# Side-chain swaps in a nanobody against pseudouridine synthase

The target was pseudouridine synthase from Pseudomonadota: MSSTSPSPAKAAKPVAIAQILFSQGFGTRRHCAALVEHGLVSVAGEVVEDPRQTFDTTGLVFEVEGQVWPYHEKALILLHKPAGYECSRKPSHHPSVFSLLPEPLRNRDIQPVGRLDEDTTGLLLLTDDGPLQHKLTSPKYHVPKLYQATCKAELDELQLRRLVEGVLLEERNPKLAEEPVRAVSAERLPDGRLQMALTEGRYHQAKRMVAAVGNRVLALHRQRIGALELPAELPCGGWIWLDDRQRDLAMSDPTSTPDSSSARSGGTPA

The starting nanobody, numbered sequentially along its chain, was: DVQLQASGGGSVQAGGSLRLSCVASQNVSLFYVLGWYRQVPGSQRERVALIIETRLIYAGSVEGRFTISRDNAKNSIYLQMNNLKPEDSAVYYCRATDKDSYWGQGTQVTVSS

Predicted complex (target, then binder):
Amino acid sequence: MSSTSPSPAKAAKPVAIAQILFSQGFGTRRHCAALVEHGLVSVAGEVVEDPRQTFDTTGLVFEVEGQVWPYHEKALILLHKPAGYECSRKPSHHPSVFSLLPEPLRNRDIQPVGRLDEDTTGLLLLTDDGPLQHKLTSPKYHVPKLYQATCKAELDELQLRRLVEGVLLEERNPKLAEEPVRAVSAERLPDGRLQMALTEGRYHQAKRMVAAVGNRVLALHRQRIGALELPAELPCGGWIWLDDRQRDLAMSDPTSTPDSSSARSGGTPA
Amino acid sequence: DVQLQASGGGSVQAGGSLRLSCVASQNVSLFYVLGWYRQVPGSQRERVALIIETRLIYAGSVEGRFTISRDNAKNSIYLQMNNLKPEDSAVYYCRATDKDSYWGQGTQVTVSS
């Protein structure tokens, strides 16, 4: 094997543009073919009218009706979830978080990664990558999630200590009812809010833990998953694509290597 | 075999209006895409307006000025062209698509400055 410079072994296979559109959520195969045949799709500034014309999908950017779309084999997005939205495609009492997304993303089979309650705000990931979703939500992998809570009263030192030492929650399953849940960390922020890191995802866990120590959550916000922070510049209701570095940050322990010398990578997934 | 008959072209002063019609030999509800294209001699045919199912799509140069519609009962597709400009002068072709595309014979639109 004399491949000294290029890496030919895993070169992306070309994909027909109509299939690309279909995979990216632009509609049925029939609809995607029609978009192409009628001159609504461009690649590198050139209109493509043959739905069978193939493209390398590596780093591919295309336009549909003048709107630029990056190709993603697997979708991974970050939504700054507002209060008043449900993490369901079929909401019962409030609008769906999917109503905040453009139609192609709604049409992909993306799912929330660790749902947030209707009244909870903050960092919500959505993906169609099943293995990634499993890794981020399974307690086996201990991915920490950082919450910030406005409580009825500022938590005192005893309440903070109890959150870390462990509390028992009421559970229908007796084995769970005997097992304490522990915050990885719990502290007061300068503005008086509770900041608490959790690695489990029991039903309403953050709220129930605060109740168990004699306080009450009035507002809950998720600020971080793993080492991935909610971007300060992303307004409530806004969303962004995540790149591979940000994906890796979501799977990383925020207390790992303090400086990797590369600003683009904070850690390596396990 | 589907036939499309375009009509309604003509000469008009800038700022004027025309309505193009296209009558199909079959029910227009059978087609997934209905549309109007135009061509200036020496140039490629360009999309003007489409109906894809219920969605209306316009070229940026005609948006707000042109309106595409259909009348399934009359097997017809229309293009209402308002506030016409000299650069709108072209032969206009209707198109209907299911798995194959069918084209009208064209109708000339000429806009004088």
């Amino acid at each position: 094997m004399s491949s000294t410079s290029p890496s030919p072994a895993k070169a992306a296979k070309p994909v027909a543009i109509a299939q690309i559109l279909f995979s990216q959520g632009f509609g049925t195969r029939r609809h995607c073919a029609a978009l192409v045949e009628h001159g609504l799709v461009s690649v590198a500034g050139e209109v493509v009218e043959d739905p069978r014309q193939t493209f390398d999908t590596t780093g591919l950017v295309f336009e549909v009706e003048g709107q630029v779309w990056p190709y993603h084999e697997k979708a991974l997005i970050l939504l700054h979830k507002p209060a008043g939205y449900e993490c369901s495609r079929k909401p019962s009492h409030h609008p769906s978080v999917f109503s905040l997304l453009p139609e192609p993303l709604r049409n992909r089979d993306i799912q929330p990664v660790g749902r947030l309650d209707e009244d909870t705000t903050g960092l919500l990931l959505l993906t169609d990558d099943g293995p990634l979703q499993h890794k981020l939500t399974s307690p086996k992998y201990h991915v920490p999630k950082l919450y910030q809570a406005t409580c009825k009263a500022e938590l005192d030192e005893l309440q903070l200590r109890r959150l870390v030492e462990g509390v028992l929650l009421e559970e229908r399953n007796p084995k769970l009812a005997e097992e304490p849940v522990r915050a990885v960390s719990a502290e007061r922020l300068p503005d008086g809010r509770l900041q608490m890191a959790l690695t489990e995802g029991r039903y309403h866990q953050a709220k129930r833990m605060v109740a168990a120590v004699g306080n009450r959550v009035l507002a809950l916000h998720r600020q971080r998953i793993g080492a991935l922070e909610l971007p300060a510049e992303l307004p409530c209701g806004g969303w962004i694509w995540l790149d591979d570095r940000q994906r890796d940050l979501a799977m990383s322990d925020p207390t790992s290597t303090p400086d990797s010398s590369s600003a683009r990578s904070g850690g390596t997934p396990a | 075999d589907v036939q499309l008959q375009a009509s309604g072209g003509g000469s008009v002063q800038a700022g004027g209006s025309l309505r193009l019609s296209c009558v199909a030999s079959q029910n227009v509800s059978l087609f997934y895409v209905l549309g109007w294209y135009r061509q200036v001699p020496g140039s490629q045919r360009e999309r003007v307006a489409l109906i894809i199912e219920t969605r209306l799509i316009y070229a940026g140069s005609v948006e707000g000025r042109f309106t595409i519609s259909r009348d399934n009962a009359k097997n017809s597709i229309y293009l209402q062209m308002n506030n016409l400009k000299p650069e709108d002068s072209a032969v206009y072709y209707c198109r209907a698509t299911d798995k194959d595309s069918y084209w009208g014979q064209g109708t000339q639109v000429t806009v004088s400055s």

Every structure and outcome here was computed, and none comes from a binding measurement.

## Trial 1: valine 33 to serine, leucine 50 to tyrosine

Swapping the binder's valine 33 to serine in CDR1 and leucine 50 to tyrosine in CDR2 was predicted to weaken binding, so the starting design remained the incumbent, the best so far. Both original side chains had rested against His38, on a target helix. One swap removed nonpolar surface there and the other added a bulky ring. Either could have spoiled the fit, but the variant could not be placed reliably on the target.

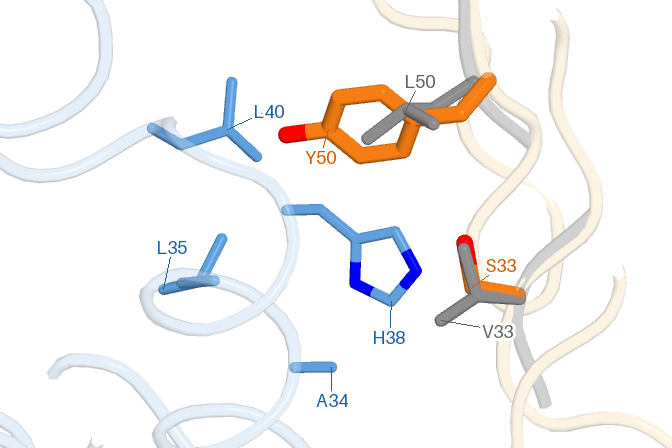
Valine 33 to serine and leucine 50 to tyrosine, laid onto the earlier pose near target Ala34, Leu35, His38 and Leu40, with old side chains gray, new ones orange and target residues blue. Throughout, dashed lines are the polar contacts of just the one model drawn; only those that persist from model to model count as bonds in the text.

## Trial 2: arginine 55 to lysine

With arginine 55 to lysine in CDR2, computed binding went up, and the variant became the incumbent. Arg55 had formed a salt bridge with Glu65 in a target loop. Lysine kept the positive charge but gave up that bridge, only grazing the target's His31 and Glu103. Such light contacts did not explain the gain, though the slimmer side chain may have been easier to accommodate.

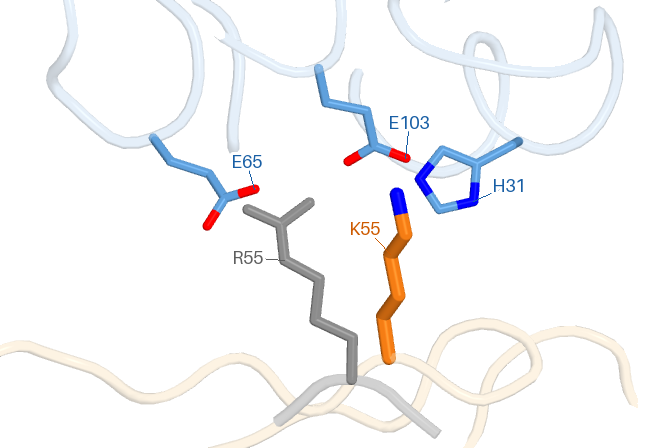
Arginine 55 to lysine, with target His31, Glu65 and Glu103.

## Trial 3: valine 33 to leucine

Changing valine 33 to leucine in CDR1 made the modelled interface deteriorate sharply. Valine had sat against the target's His38, whereas the leucine variant had no dependable pose. Both residues are hydrophobic, so shape was the likelier cause: leucine reaches farther and branches one carbon later, which may not suit a close approach to the helix.

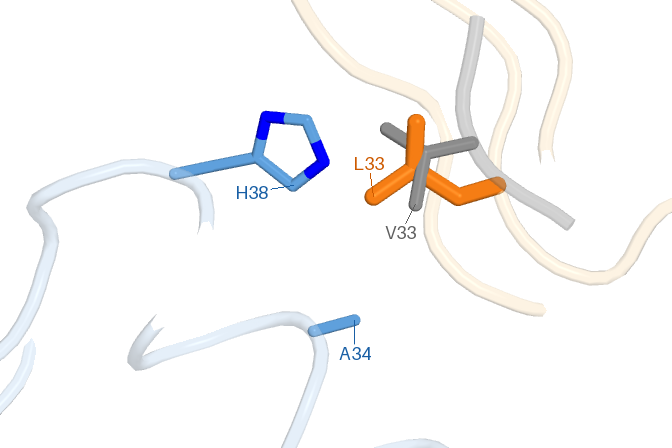
Valine 33 to leucine, with target Ala34 and His38.

## Trial 4: valine 33 to histidine, glutamate 53 to asparagine

Valine 33 to histidine in CDR1, together with glutamate 53 to asparagine in CDR2, was predicted to diminish binding greatly. In the incumbent, Val33 met the target's His38 and Glu53 hydrogen-bonded to its His31. The variant's position on the target was uncertain. A ring at 33 may have crowded the helix, or the shorter, neutral asparagine may have failed to hold His31.

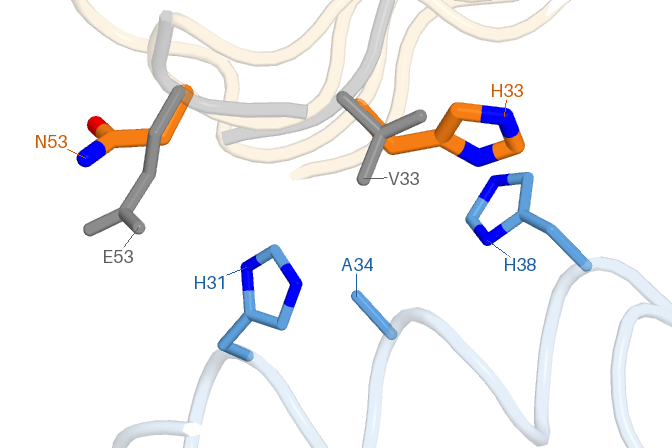
Valine 33 to histidine and glutamate 53 to asparagine, laid onto the earlier pose near target His31, Ala34 and His38.

## Trial 5: valine 33 to threonine, isoleucine 57 to tyrosine

Valine 33 to threonine in CDR1 and isoleucine 57 to tyrosine in CDR2 were together predicted to boost binding greatly, and both were carried forward in the new incumbent. Threonine, nearly the same shape as valine, stayed against the target's His38. Tyr57 kept isoleucine's contacts with target Leu40 and Glu65, while also reaching Leu35 and His31 and hydrogen-bonding to the latter. Elsewhere, the binder's Ile52 gained contact with Leu35, and its Thr97 lost a hydrogen bond to His38.

Tyrosine offers a broad ring for nonpolar surfaces and a hydroxyl for polar partners, a good match for this mixed patch. That made it the more plausible source of the gain, although neither swap was tested alone.

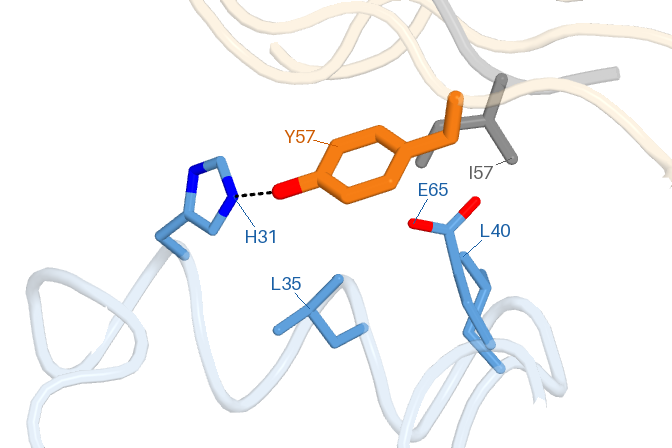
Isoleucine 57 to tyrosine, with target His31, Leu35, Leu40 and Glu65.

## Trial 6: glutamate 53 to tyrosine, lysine 55 to aspartate

Computed binding went down steeply after two CDR2 swaps, glutamate 53 to tyrosine and lysine 55 to aspartate. In the incumbent, Glu53 hydrogen-bonded to the target's His31, and Lys55 now lay along His31 and formed a salt bridge with target Glu103. No trustworthy pose emerged for the variant. Aspartate may have been repelled by Glu103, and tyrosine may have been a poor substitute for the carboxylate beside His31.

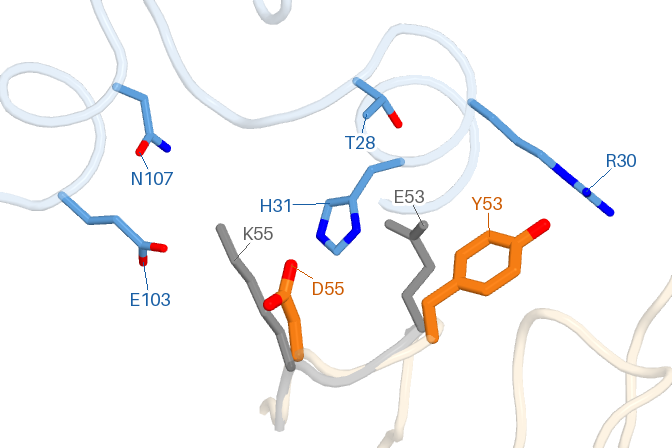
Glutamate 53 to tyrosine and lysine 55 to aspartate, laid onto the earlier pose near target Arg30, His31 and Glu103.

## Trial 7: tyrosine 58 to phenylalanine, arginine 95 to phenylalanine

Tyrosine 58 to phenylalanine in CDR2, with arginine 95 to phenylalanine in CDR3, left computed binding essentially unchanged, and the incumbent stayed. Tyr58 had only brushed the target's Glu65, and Arg95 its His38. Phe58 hydrogen-bonded to Glu65 through its backbone, and Phe95 settled against His38. The binder's Thr33 gained a hydrogen bond to His38, but its Thr97 lost contact with that residue. These gains and losses may have offset one another.

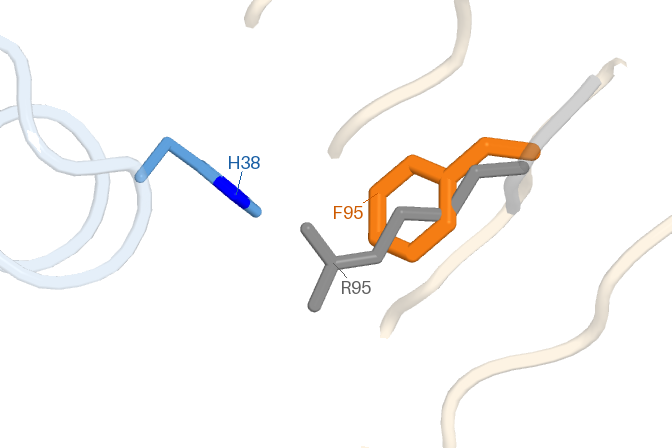
Arginine 95 to phenylalanine, with target His38.

## Trial 8: tyrosine 32 to aspartate, threonine 33 to asparagine

The variant carrying tyrosine 32 to aspartate and threonine 33 to asparagine, both in CDR1, was predicted to bind far more weakly. Tyr32 had covered the target's Arg30, His31 and Ala34 and hydrogen-bonded to the backbone of His31. Asp32 reached only Arg30, with which it formed a salt bridge. Asn33 still met target His38, but the binder's Thr97 no longer did. An exposed salt bridge, competing with water, was probably poor compensation for the ring's coverage, though the swap at 33 may also have contributed.

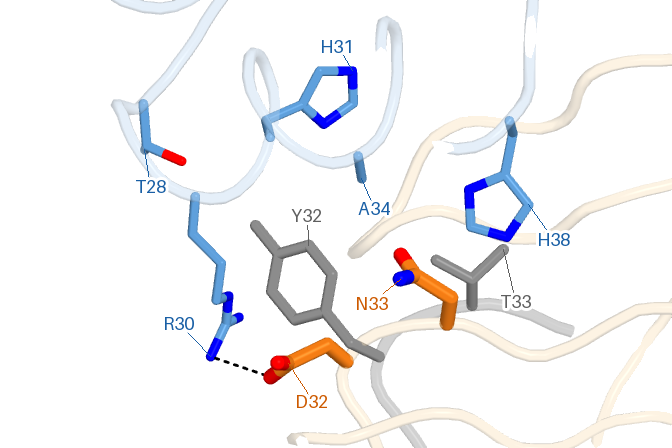
Tyrosine 32 to aspartate and threonine 33 to asparagine, with target Arg30, His31, Ala34 and His38.

## Trial 9: leucine 30 to arginine, tyrosine 57 to isoleucine

Leucine 30 to arginine in CDR1, combined with tyrosine 57 to isoleucine in CDR2, was predicted to weaken binding severely. The binder's position 30 had no lasting contact with the target in either form. Ile57 retained target Leu40 and Glu65 but lost Leu35 and His31, hydrogen bond included, and the binder's Ile52 also lost Leu35. This reversal of the contacts gained in trial 5 pointed to the missing tyrosine, without excluding an indirect effect of the new arginine.

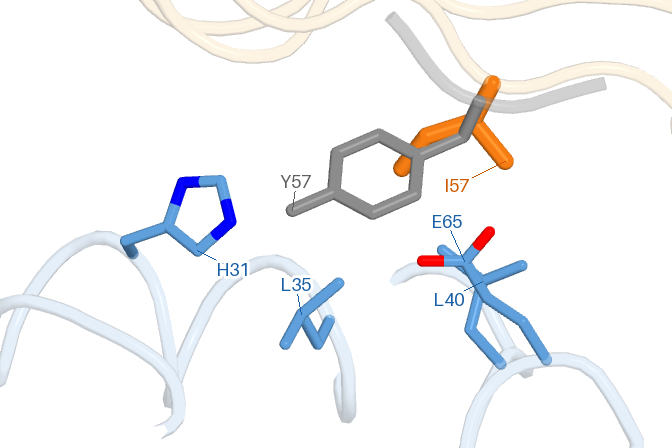
Tyrosine 57 to isoleucine, with target His31, Leu35, Leu40 and Glu65.

## Trial 10: lysine 55 to arginine, tyrosine 57 to arginine

The modelled interface deteriorated greatly with lysine 55 to arginine and tyrosine 57 to arginine in CDR2. Lys55 had paired with the target's Glu103, and Tyr57 had spanned its His31, Leu35, Leu40 and Glu65. The variant lacked a convincing pose, so the fate of those contacts was unclear. Arginine at 55 had already fared worse than lysine, and two large, like-charged groups so close together may have added to the difficulty.

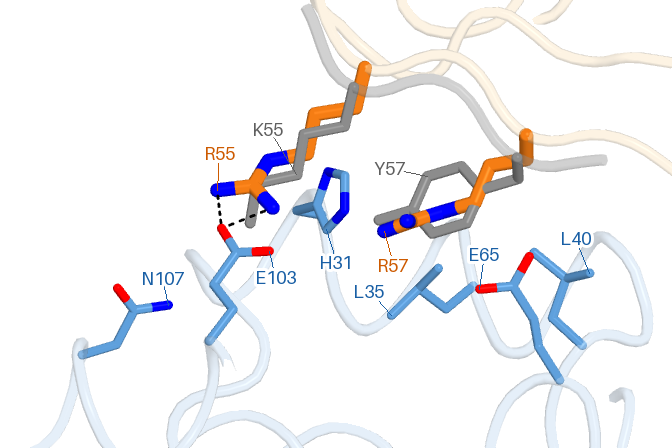
Lysine 55 to arginine and tyrosine 57 to arginine, with target His31, Leu35, Leu40, Glu65 and Glu103.

## Trial 11: isoleucine 52 to leucine, tyrosine 58 to phenylalanine

Isoleucine 52 to leucine and tyrosine 58 to phenylalanine, both in CDR2, sent computed binding down sharply. The contacts did not account for this. Leu52 touched the target's His31, Ala34 and Leu35, as isoleucine had. As in trial 7, Phe58 made a backbone hydrogen bond to target Glu65, and the binder's Thr33 gained a hydrogen bond to target His38. Since Phe58 had been tolerated in that earlier pairing, suspicion fell on leucine, whose different branching may have fitted less snugly.

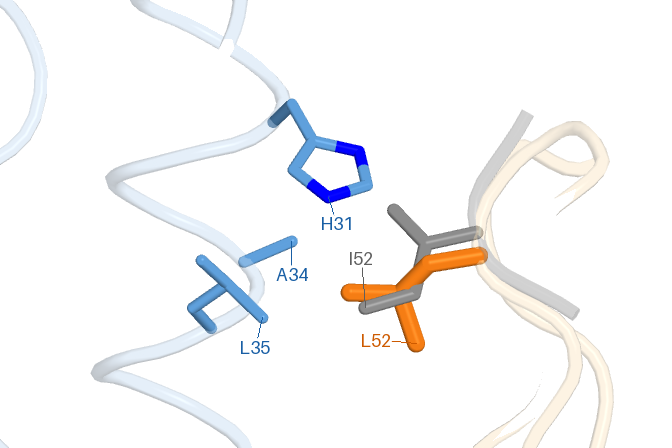
Isoleucine 52 to leucine, with target His31, Ala34 and Leu35.

## Trial 12: threonine 33 to isoleucine, arginine 95 to lysine

With threonine 33 to isoleucine in CDR1 and arginine 95 to lysine in CDR3, the nanobody was predicted to bind more weakly. Thr33 had sat against the target's His38, but Ile33 only skimmed His38 and Ala34. Lys95, like arginine, hardly reached His38. The binder's Tyr32, Ile52 and Thr97 lost contact with target Ala34, Leu35 and His38, respectively. The larger residue at 33 may have propped the surfaces apart, though its effect was not isolated.

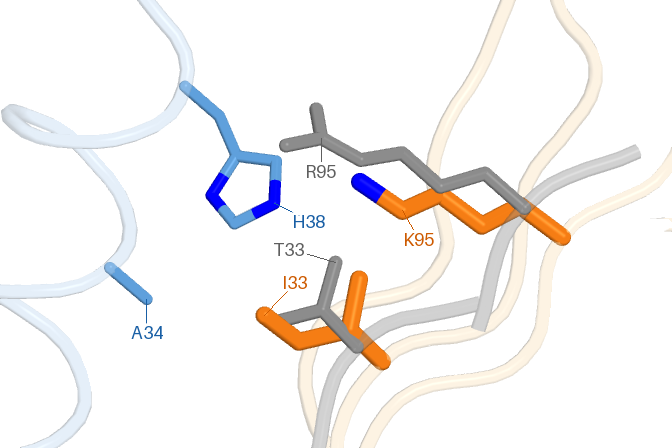
Threonine 33 to isoleucine and arginine 95 to lysine, with target Ala34 and His38.

## Trial 13: tyrosine 57 to arginine

On its own, tyrosine 57 to arginine in CDR2 was predicted to diminish binding greatly. Arg57 still hydrogen-bonded to the target's His31 and touched Leu35, Leu40 and Glu65, even adding a salt bridge to Glu65. However, it no longer lay against His31. The binder's Ile52 also lost target Ala34 and Leu35, and its Glu53 lost the hydrogen bond to His31. The rigid tyrosine ring thus appeared to support neighbouring contacts in a way that flexible arginine could not.

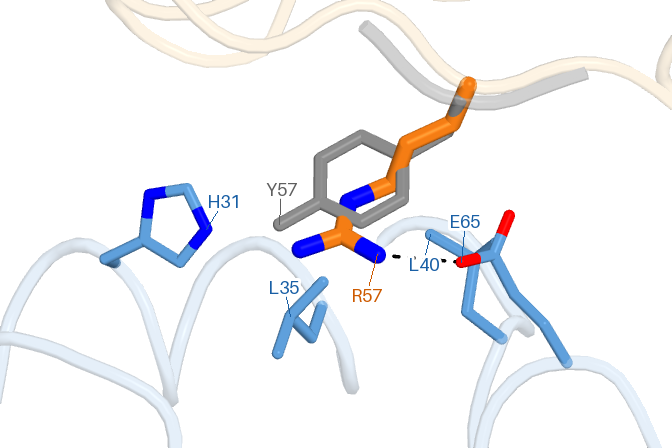
Tyrosine 57 to arginine, with target His31, Leu35, Leu40 and Glu65.

## Trial 14: leucine 50 to glutamate

Computed binding fell far below the incumbent's with leucine 50 to glutamate in CDR2. Leucine had presented a nonpolar surface to the target's His38, and the variant found no reliable pose. Glutamate can pair with histidine, but here the cost of shielding a charge from water may have outweighed any such attraction.

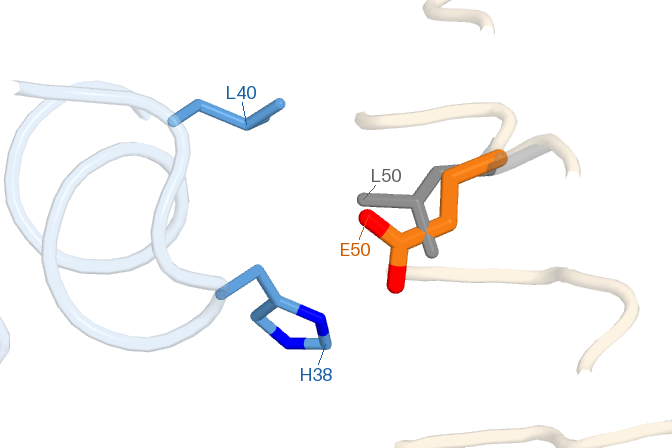
Leucine 50 to glutamate, with target His38 and Leu40.

## The final design

The best design was the incumbent from trial 5, carrying valine 33 to threonine, arginine 55 to lysine and isoleucine 57 to tyrosine. It was predicted to bind far more tightly than the starting nanobody, although confidence in its modelled interface was only moderate.

Its sequence was: DVQLQASGGGSVQAGGSLRLSCVASQNVSLFYTLGWYRQVPGSQRERVALIIETKLYYAGSVEGRFTISRDNAKNSIYLQMNNLKPEDSAVYYCRATDKDSYWGQGTQVTVSS

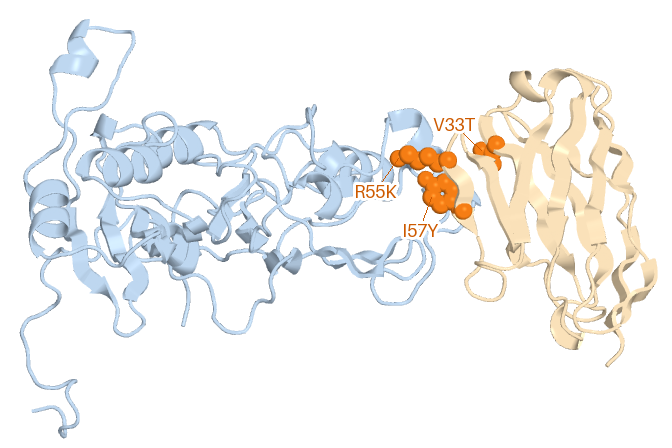
The whole final complex, with the target pale blue, the binder pale orange and side chains that differ from the start as orange spheres.

## What this target wants from a binder

The predictions favored close coverage of the target helix bearing Arg30, His31, Ala34, Leu35 and His38. On the binder, that meant tyrosine at 32 over the first part of this stretch, isoleucine at 52 against its middle, and tyrosine at 57 linking His31 and Leu35 to the loop residues Leu40 and Glu65. Beside target His38, they favored a small, beta-branched residue at 33, threonine or valine, and nonpolar leucine at 50. The binder's Thr97 also rested on His38, and its framework Arg47 on Leu40.

Charged binder residues completed the modelled interface: Glu53 hydrogen-bonded to target His31, Lys55 paired with Glu103, and Asp98 with Arg30. The evidence from single swaps argued against leucine at 33, glutamate at 50 and arginine at 55 or 57. Paired swaps cast less certain doubt on other large residues at 33, leucine at 52, and replacing Tyr32 or Glu53. Above all, the predictions favored keeping well-fitted rings and branched side chains over trading them for a new salt bridge.